# Fitting an antibody to a helical face of methylenetetrahydrofolate reductase

Let's begin with an arginine. It sat on a helix of our target, methylenetetrahydrofolate reductase from Alicyclobacillus herbarius, where both chains of an antibody Fv reached it. Every structure and outcome here was predicted by computation, and none was measured in an assay.

The target: MLHFDKAIDRLRRKLDAGADFVMTQPMFDSRMFERIARATEAFGVPVSVGVMPLTSARNAQFLHNDVPGIRIPEHVQERMNAAPPEAAADDEGLRIAEALTAEALLHFNGIYLITPFLRYELTIQLTEFIRAAEGARRRA

The starting Fv: VH: QVQLVESGGGLVKPGGSLRLSCAASGFIFLLYEMTWIRQAPGQGLEWVSYISGLGLKTYYADSVKGRFTISRDNAKNSLFLQMNSLRVEDTAVYYCARLDVFRSLDVWGQGTTVTVSS VL: DIQMTQSPSSLSASVGDRVTITCRASQSFSSVLNWYQQKPGKAPKLLIYAAKSLQSGVPSRFSGSGSGTDFTLTISSLQPEDFATYYCQQEGYNPRLTFGQGTRLEIK

Modelled complex:
């Protein structure tokens, strides 16, 4: 509840500053997508949802605790905690991001990728998925 | 309507092969990870195989690894299970199912029956 | 490698009864647990996802609870159409899905 209201307030402040479009903070809870789409409907400008792959349990913890406007739902934190520390954490973060992309396309026209610094392989894979997903939606 | 329809089941002798198909409609197929689940007569549900949305990653239950191959054709909205070296214990109804962000199977087909018998 | 154990394995109850089915994971892996209903000759149907969330179109008499290793499906007032087998399910570390053995609910 409180985090949703703050997220909407943040987007409204960007709009009031004269933005021609609005980009959300990275979103990690698909249950919120419909609510945000409805709450921003009256903005009259495009609203794009940020998708960011998590790279580790520690990365998820940092974003959740220390980055204003970002909350990682418990089930996402649990998946990252359960992954082994190395390569499996990258795969889990990618799977989560791809699933969130799939759900976001049901509610939003715009998605933007927020990539971890120096994670070229992960960035390439997610970019390919997003491009394929957007292409398939246009043809549908 | 969101729909999955399996086909290709039948009677086959041990050691034989069979290919199952699953036709998807009503949703953007490539966005979704897909699974095969089976259920032997009078038994519970058993996961068989998984494939990622773009088909780049696959996983198999130990009981079928090396014998079964999952694949997908996203241009044709189709999922497949190639089953080789079939055994009597592979006798089951086979379901394709769509996996969502909560790792739940939110859409299932009606199933197709595979009987392995001499 | 998560094993899911449901209790009871079968249950007889009357229309109007409150029914509780439990699912225990062999280790605490995730708070995400899903429940399915399967009627004879039909595919399973998702009822509850993420332990507590009701799938669209599922009657409000169904509810889920629990966390860690212990999860519960409750039917607050049993109806004749609820006669079915119920399964819990989680995904382990890899995309390996694990189902409980099932609970068969029969009407007296």
């Amino acid at each position: 509840m409180l985090h949703f209201d703050k997220a909407i307030d943040r987007l409204r402040r960007k709009l009031d500053a004269g933005a021609d479009f609005v980009m959300t903070q990275p979103m990690f809870d698909s249950r919120m997508f419909e609510r945000i789409a409805r709450a921003t409907e009256a903005f009259g400008v495009p609203v794009s949802v940020g998708v960011m792959p998590l790279t580790s349990a520690r990365n998820a913890q940092f974003l959740h605790n220390d980055v204003p406007g970002i909350r990682i739902p418990e089930h996402v934190q649990e998946r990252m905690n359960a992954a082994p520390p190395e390569a499996a954490a990258d795969d889990e973060g990618l799977r989560i991001a791809e699933a969130l992309t799939a759900e976001a396309l049901l509610h939003f026209n715009g998605i933007y990728l927020i990539t971890p610094f120096l994670r070229y392989e992960l960035t390439i894979q997610l970019t390919e998925f997003i491009r394929a997903a957007e292409g398939a939606r246009r043809r549908a | 309507q969101v729909q999955l329809v399996e086909s290709g089941g039948g009677l086959v002798k041990p050691g034989g092969s069979l290919r199952l198909s699953c036709a998807a409609s009503g949703f953007i197929f490539l966005l979704y990870e897909m699974t095969w689940i089976r259920q032997a007569p009078g038994q519970g549900l058993e996961w068989v195989s998984y494939i990622s949305g773009l088909g780049l990653k696959t996983y198999y239950a130990d009981s079928v690894k090396g014998r079964f191959t999952i694949s997908r054709d996203n241009a044709k909205n189709s999922l497949f299970l190639q089953m080789n070296s079939l055994r009597v214990e592979d006798t089951a109804v086979y379901y394709c199912a769509r996996l969502d962000v909560f790792r739940s199977l939110d859409v299932w087909g009606q199933g197709t029956t595979v009987t392995v018998s001499s | 490698d998560i094993q899911m154990t449901q209790s009871p394995s079968s249950l007889s109850a009357s229309v109007g009864d409150r029914v509780t089915i439990t699912c225990r994971a062999s280790q605490s892996f995730s708070s995400v647990l899903n429940w399915y209903q399967q009627k004879p000759g039909k595919a399973p149907k998702l009822l509850i996802y993420a332990a507590k969330s009701l799938q669209s179109g599922v009657p409000s008499r169904f509810s889920g609870s629990g966390s860690g290793t212990d999860f519960t499906l409750t039917i607050s007032s049993l109806q004749p159409e609820d006669f079915a087998t119920y399964y819990c399910q989680q995904e382990g570390y890899n995309p390996r899905l694990t189902f409980g053995q099932g609970t068969r609910l029969e009407i007296k």

Numbering runs sequentially along each chain. I'll mark antibody residues VH or VL; unmarked residues belong to the target.

Our arginine, Arg95, formed salt bridges with VH Glu33 and VL Glu91. To one side, VH loops laid aliphatic side chains over Phe129 and several alanines. To the other, both chains met the helix bearing His75 and Arg79. Each round mutated the best design so far, which I'll call the parent.

## Round 1

The VH Leu30Val/Tyr32Phe change seemed to hurt predicted binding badly. VH Leu30 had rested on Ala132 and Ala136, while VH Tyr32 grazed Glu103 and Leu106. The mutant could not be placed reliably. Perhaps valine fell short of the alanines, or the lost hydroxyl had supported the loop.

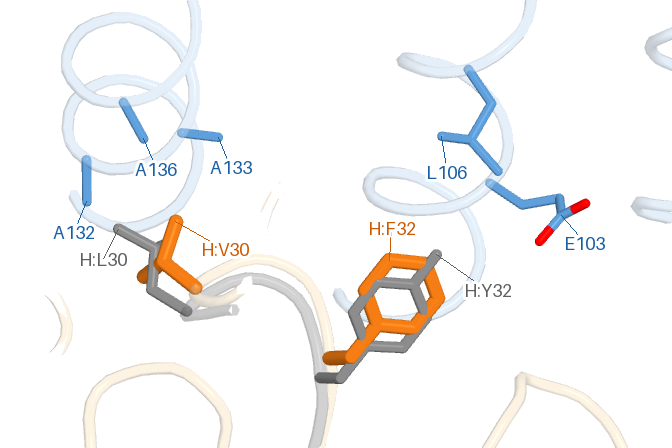
VH Leu30Val/Tyr32Phe, with old side chains gray, new ones orange, and target residues including Glu103, Ala132 and Ala136 blue. Dashes in these pictures mark polar contacts in a single prediction; the text goes by what most predictions agree on, which may be fewer bonds.

## Round 2

Following VH Ile28Leu and VL Gly92Ser, the complex showed impaired binding in the prediction. VH Leu28 kept Arg137 but let go of Ala136. Both VL Ser92 and its neighbour VL Glu91 lacked the earlier backbone hydrogen bonds to Arg79, although VH Val101 gained one. Glycine may have allowed a loop shape that serine resisted.

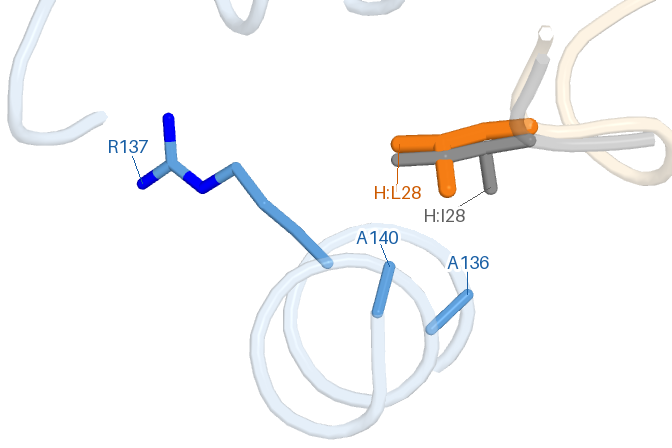
VH Ile28Leu beside Ala136, Arg137 and Ala140.

## Round 3

Once VH Glu33His/Arg103Asp and VL Glu91Gln were introduced, the Fv became a far weaker predicted binder. No trustworthy complex emerged. Both glutamates had paired with Arg95, and VH Arg103 with Glu92, so removing these complementary charges together probably cost too much.

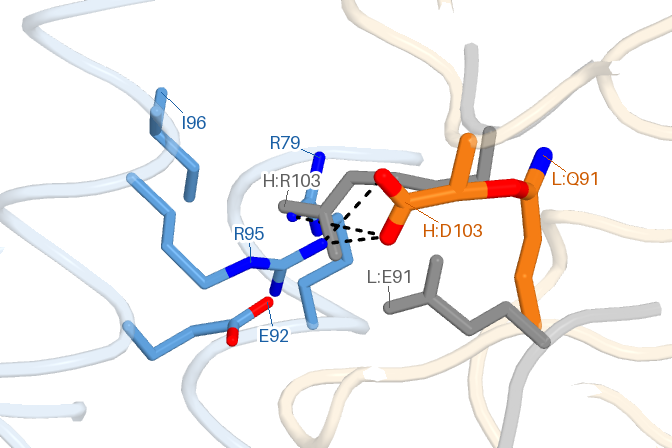
VH Arg103Asp and VL Glu91Gln near Arg79, Glu92 and Arg95.

## Round 4

In computed binding, VH Leu56Arg with VL Val32Leu was an improvement over the parent. VH Leu56 had made no lasting contact, whereas the long, positive arginine formed a salt bridge with Glu128. VL Leu32 lay against His75, as valine had. The bridge was the likelier explanation, but the mutations came together, and both were carried forward.

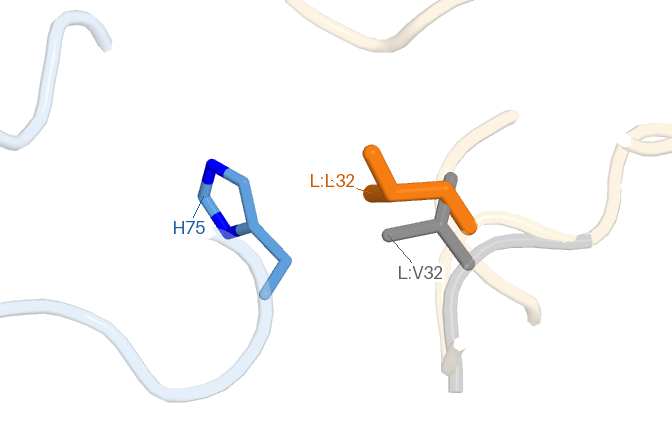
VL Val32Leu beside His75.

## Round 5

With VH Val101Ile and VL Phe29Arg/Tyr93Asn in place, the modelled Fv plausibly bound better. The larger VH Ile101 kept Ala99, traded Glu103 for hydrophobic Leu100, and made a backbone hydrogen bond to Arg79. Both VL mutations gave up aromatic packing, around Arg79 and Ala82 to Pro84, but VL Asn94 gained hydrogen bonds to Glu92 and Arg95. The gains apparently outweighed the losses, and this became the parent.

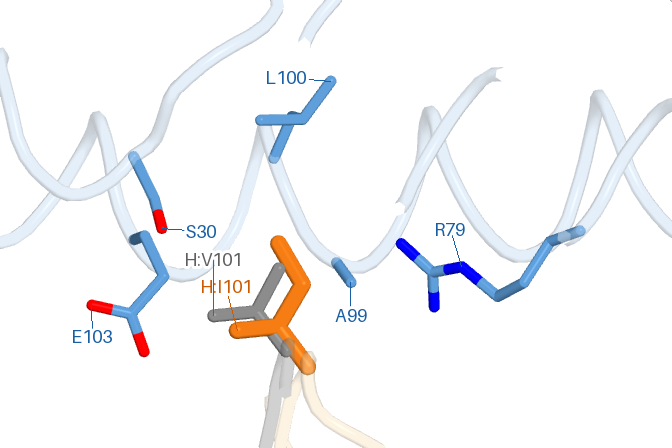
VH Val101Ile among Arg79, Ala99, Leu100 and Glu103.

## Round 6

The combination of VH Leu54Ile and VL Arg29Lys/Leu32Tyr seemed to hurt predicted binding severely. Yet VH Ile54 still met Phe129, VL Tyr32 still met His75 and Arg79, and VL Lys29 settled onto Ala82. VL Ser30 even gained a hydrogen bond to Arg79. The contacts did not explain this drop.

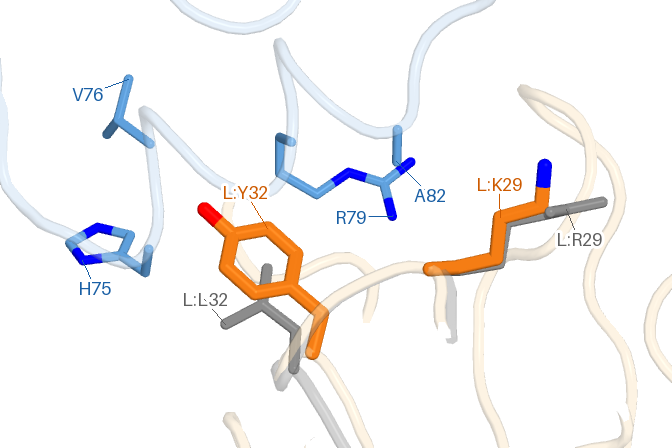
VL Arg29Lys/Leu32Tyr near His75, Arg79 and Ala82.

## Round 7

Following VH Ile28Leu/Leu31Asn/Leu54Asp and VL Ser31Thr, computed binding was greatly impaired, with no dependable structure. VH Leu31 had covered Ala102 and Ala133, VH Leu54 had covered Phe129, and VL Ser31 had hydrogen-bonded to Glu78. I suspect asparagine and aspartate suited the greasy patch poorly, since burying them means stripping away water.

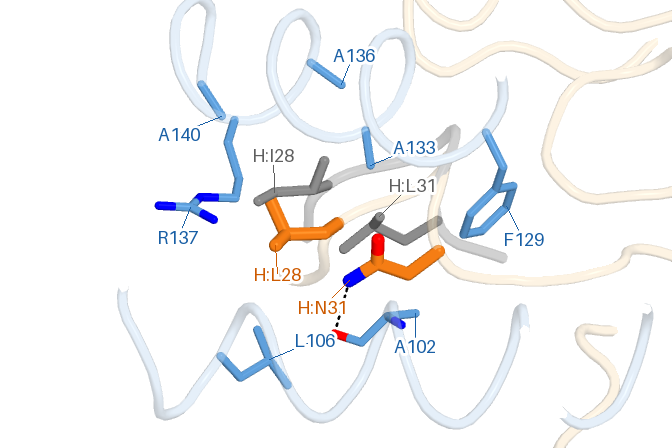
VH Ile28Leu/Leu31Asn near Ala102, Phe129, Ala133 and Arg137.

## Round 8

Once VH Tyr50Phe/Ile101Arg/Arg103Ser and VL Ser30Asn went in, the Fv was predicted to bind more weakly. VH Arg101 reached target Ser30 and Glu103 but abandoned Ala99, Leu100 and the backbone bond to Arg79. VH Ser103 merely brushed Arg79, while VH Phe50 stayed on Arg95 and VL Asn30 leaned on Glu78. New polar contacts apparently could not repay the lost packing.

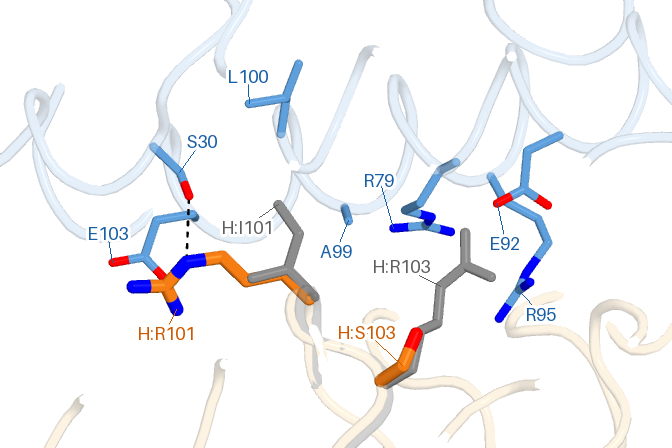
VH Ile101Arg/Arg103Ser among target Ser30, Arg79, Leu100 and Glu103.

## Round 9

For predicted binding, VH Phe102Ile with VL Glu91Asp was a large step backward. VH Phe102 had lain against Arg31 and His75, and VL Glu91 had bridged to Arg95. Without a reliable new complex, we can only guess that the flat ring, the longer acid, or both were missed.

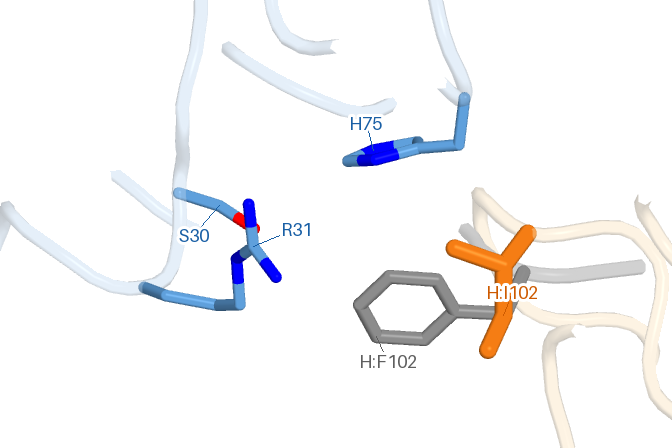
VH Phe102Ile beside target Ser30, Arg31 and His75.

## Round 10

With VH Ile28Pro/Tyr50His and VL Pro95Ala in place, the Fv was expected to bind far worse, and its position became uncertain. VH Ile28 had covered Ala136, Arg137 and Ala140. VH Tyr50 had pressed on Arg95, which VL Pro95 only skimmed. The new proline may have distorted its loop, though nothing isolated that effect.

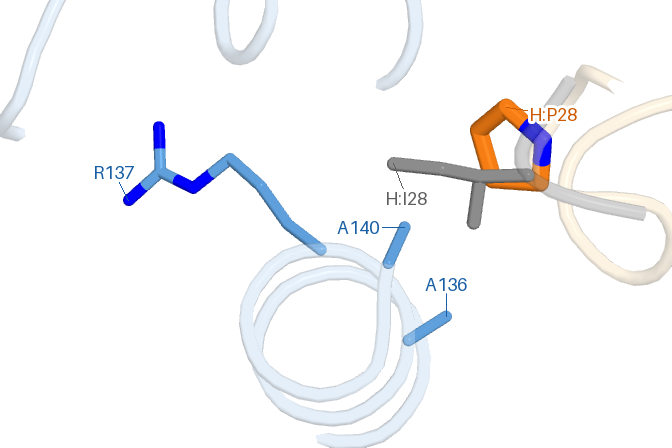
VH Ile28Pro near Ala136, Arg137 and Ala140.

## Round 11

The VH Leu30Arg/Glu33Asp/Tyr50Arg/Arg103Lys change seemed to damage computed binding heavily, leaving no credible arrangement. It put charge where leucine had met Ala132 and Ala136, shortened an acid paired with Arg95, and altered Glu92's partner. Arginine in place of VH Tyr50 may also have repelled Arg95.

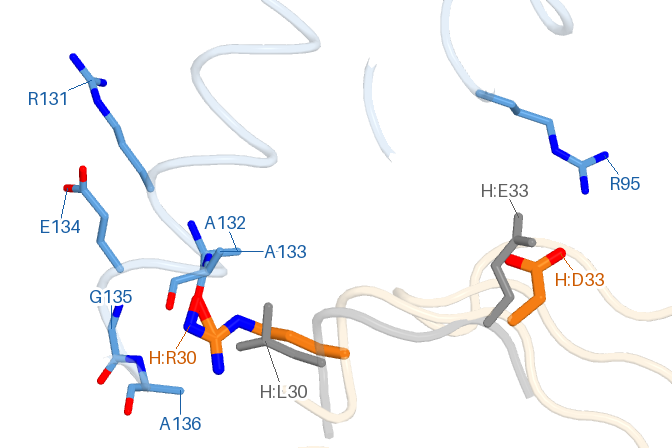
VH Leu30Arg/Glu33Asp with Arg95, Ala132 and Ala136.

## Round 12

Following VH Ile101Phe and VL Ser30Arg/Asn94Tyr, predicted binding was about unchanged. VH Phe101 spread farther, onto target Asp29, Ser30 and His75, while VL Arg30 only grazed the surface. But VL Tyr94 lost the hydrogen bonds to Glu92 and Arg95, and VH Glu33 lost its salt bridge. Extra packing perhaps offset those losses, and the parent stayed.

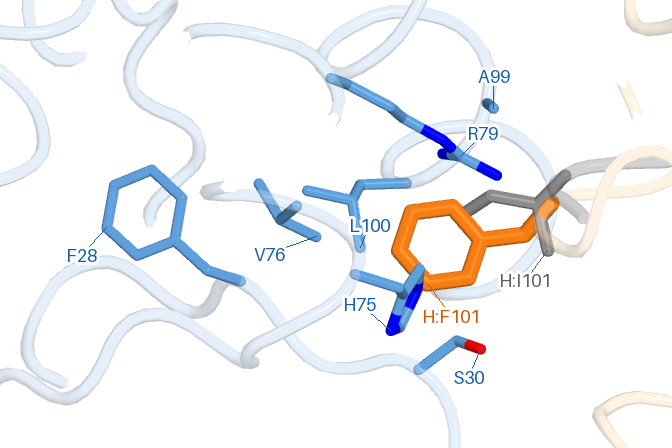
VH Ile101Phe among target Ser30, His75, Ala99 and Leu100.

## Round 13

Once VH Tyr50Leu/Leu99Ser was introduced, the modelled Fv became a weaker binder. VH Leu50 scarcely reached Arg95, and VH Ser99 lost leucine's faint touch on it. VH Arg103 and VL Asn94 stopped packing against it too, suggesting that the smaller side chains loosened its whole surroundings.

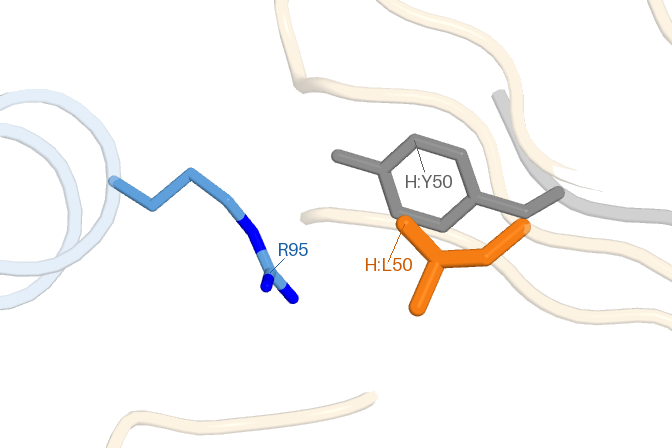
VH Tyr50Leu beside Arg95.

## Round 14

In computed binding, VH Ile28Asp/Leu31Gly with VL Leu32Gln fell far behind the parent, with no convincing complex. The VH residues had covered alanines including Ala102, Ala133 and Ala136, and VL Leu32 had met His75 and Arg79. Each mutation removed a hydrophobic side chain, probably undermining both flanks of the site.

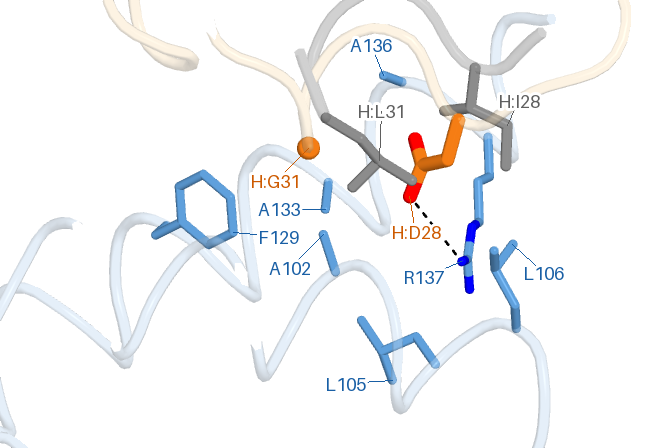
VH Ile28Asp/Leu31Gly near Ala102, Ala133, Ala136 and Arg137.

## Round 15

With VH Leu31Val/Asp100Asn/Arg103Leu and VL Pro95Ala in place, the modelled Fv plausibly bound better. VH Arg103 had bridged to Glu92, but sat close to the like charges of Arg79 and Arg95. Leucine gave up that bridge and the Arg95 contact while staying against Arg79, presumably relieving repulsion. VH Val31 kept Ala102 and Ala133 and added Phe129, whereas VH Asn100 and VL Ala95 made only glancing contact. No mutation could claim sole credit, and all were kept.

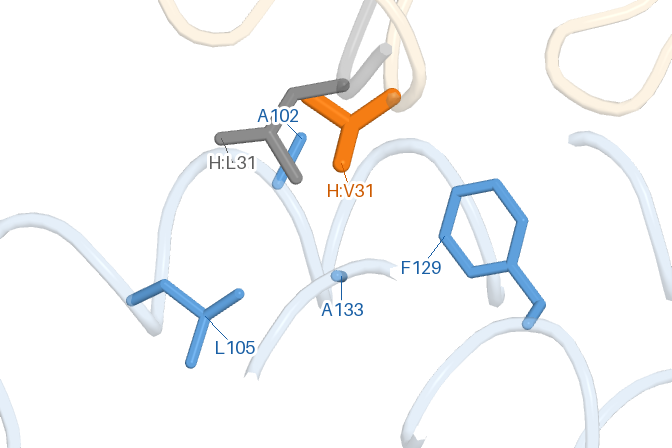
VH Leu31Val among Ala102, Leu105, Phe129 and Ala133.

## What the predictions favored

Round 15 gave the best design, predicted to bind far better than the start. It carried VH Leu31Val/Leu56Arg/Asp100Asn/Val101Ile/Arg103Leu and VL Phe29Arg/Val32Leu/Tyr93Asn/Pro95Ala.

The final Fv: VH: QVQLVESGGGLVKPGGSLRLSCAASGFIFLVYEMTWIRQAPGQGLEWVSYISGLGRKTYYADSVKGRFTISRDNAKNSLFLQMNSLRVEDTAVYYCARLNIFLSLDVWGQGTTVTVSS VL: DIQMTQSPSSLSASVGDRVTITCRASQSRSSLLNWYQQKPGKAPKLLIYAAKSLQSGVPSRFSGSGSGTDFTLTISSLQPEDFATYYCQQEGNNARLTFGQGTRLEIK

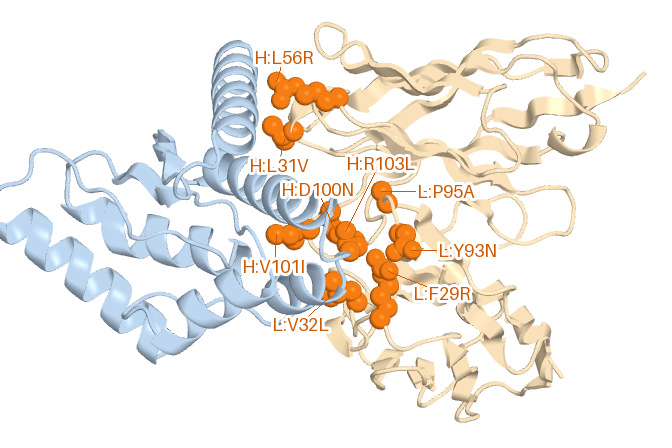
The final complex, with the target pale blue, the Fv pale orange, and side chains changed from the start as orange spheres.

So what did this target want? Mutations always came in groups, so these lessons are inferences. The predictions favored glutamates at VH 33 and VL 91 facing Arg95, with positive side chains at VH 56 and VH 57 reaching Glu128 and Asp91.

Around those charges, they favored hydrophobic packing. That meant aliphatic residues at VH 28, 30, 31 and 54 along the Phe129 helix, isoleucine at VH 101 over Ala99 and Leu100, an aromatic ring at VH 102 against His75, and leucines at VH 103 and VL 32 beside Arg79.

They disfavored every combination that replaced either glutamate or VH Tyr50, even though that tyrosine no longer packed on Arg95 at the end. They also argued against crowding positive charge near Arg79 and Arg95, and against putting polar side chains on the patch around Phe129.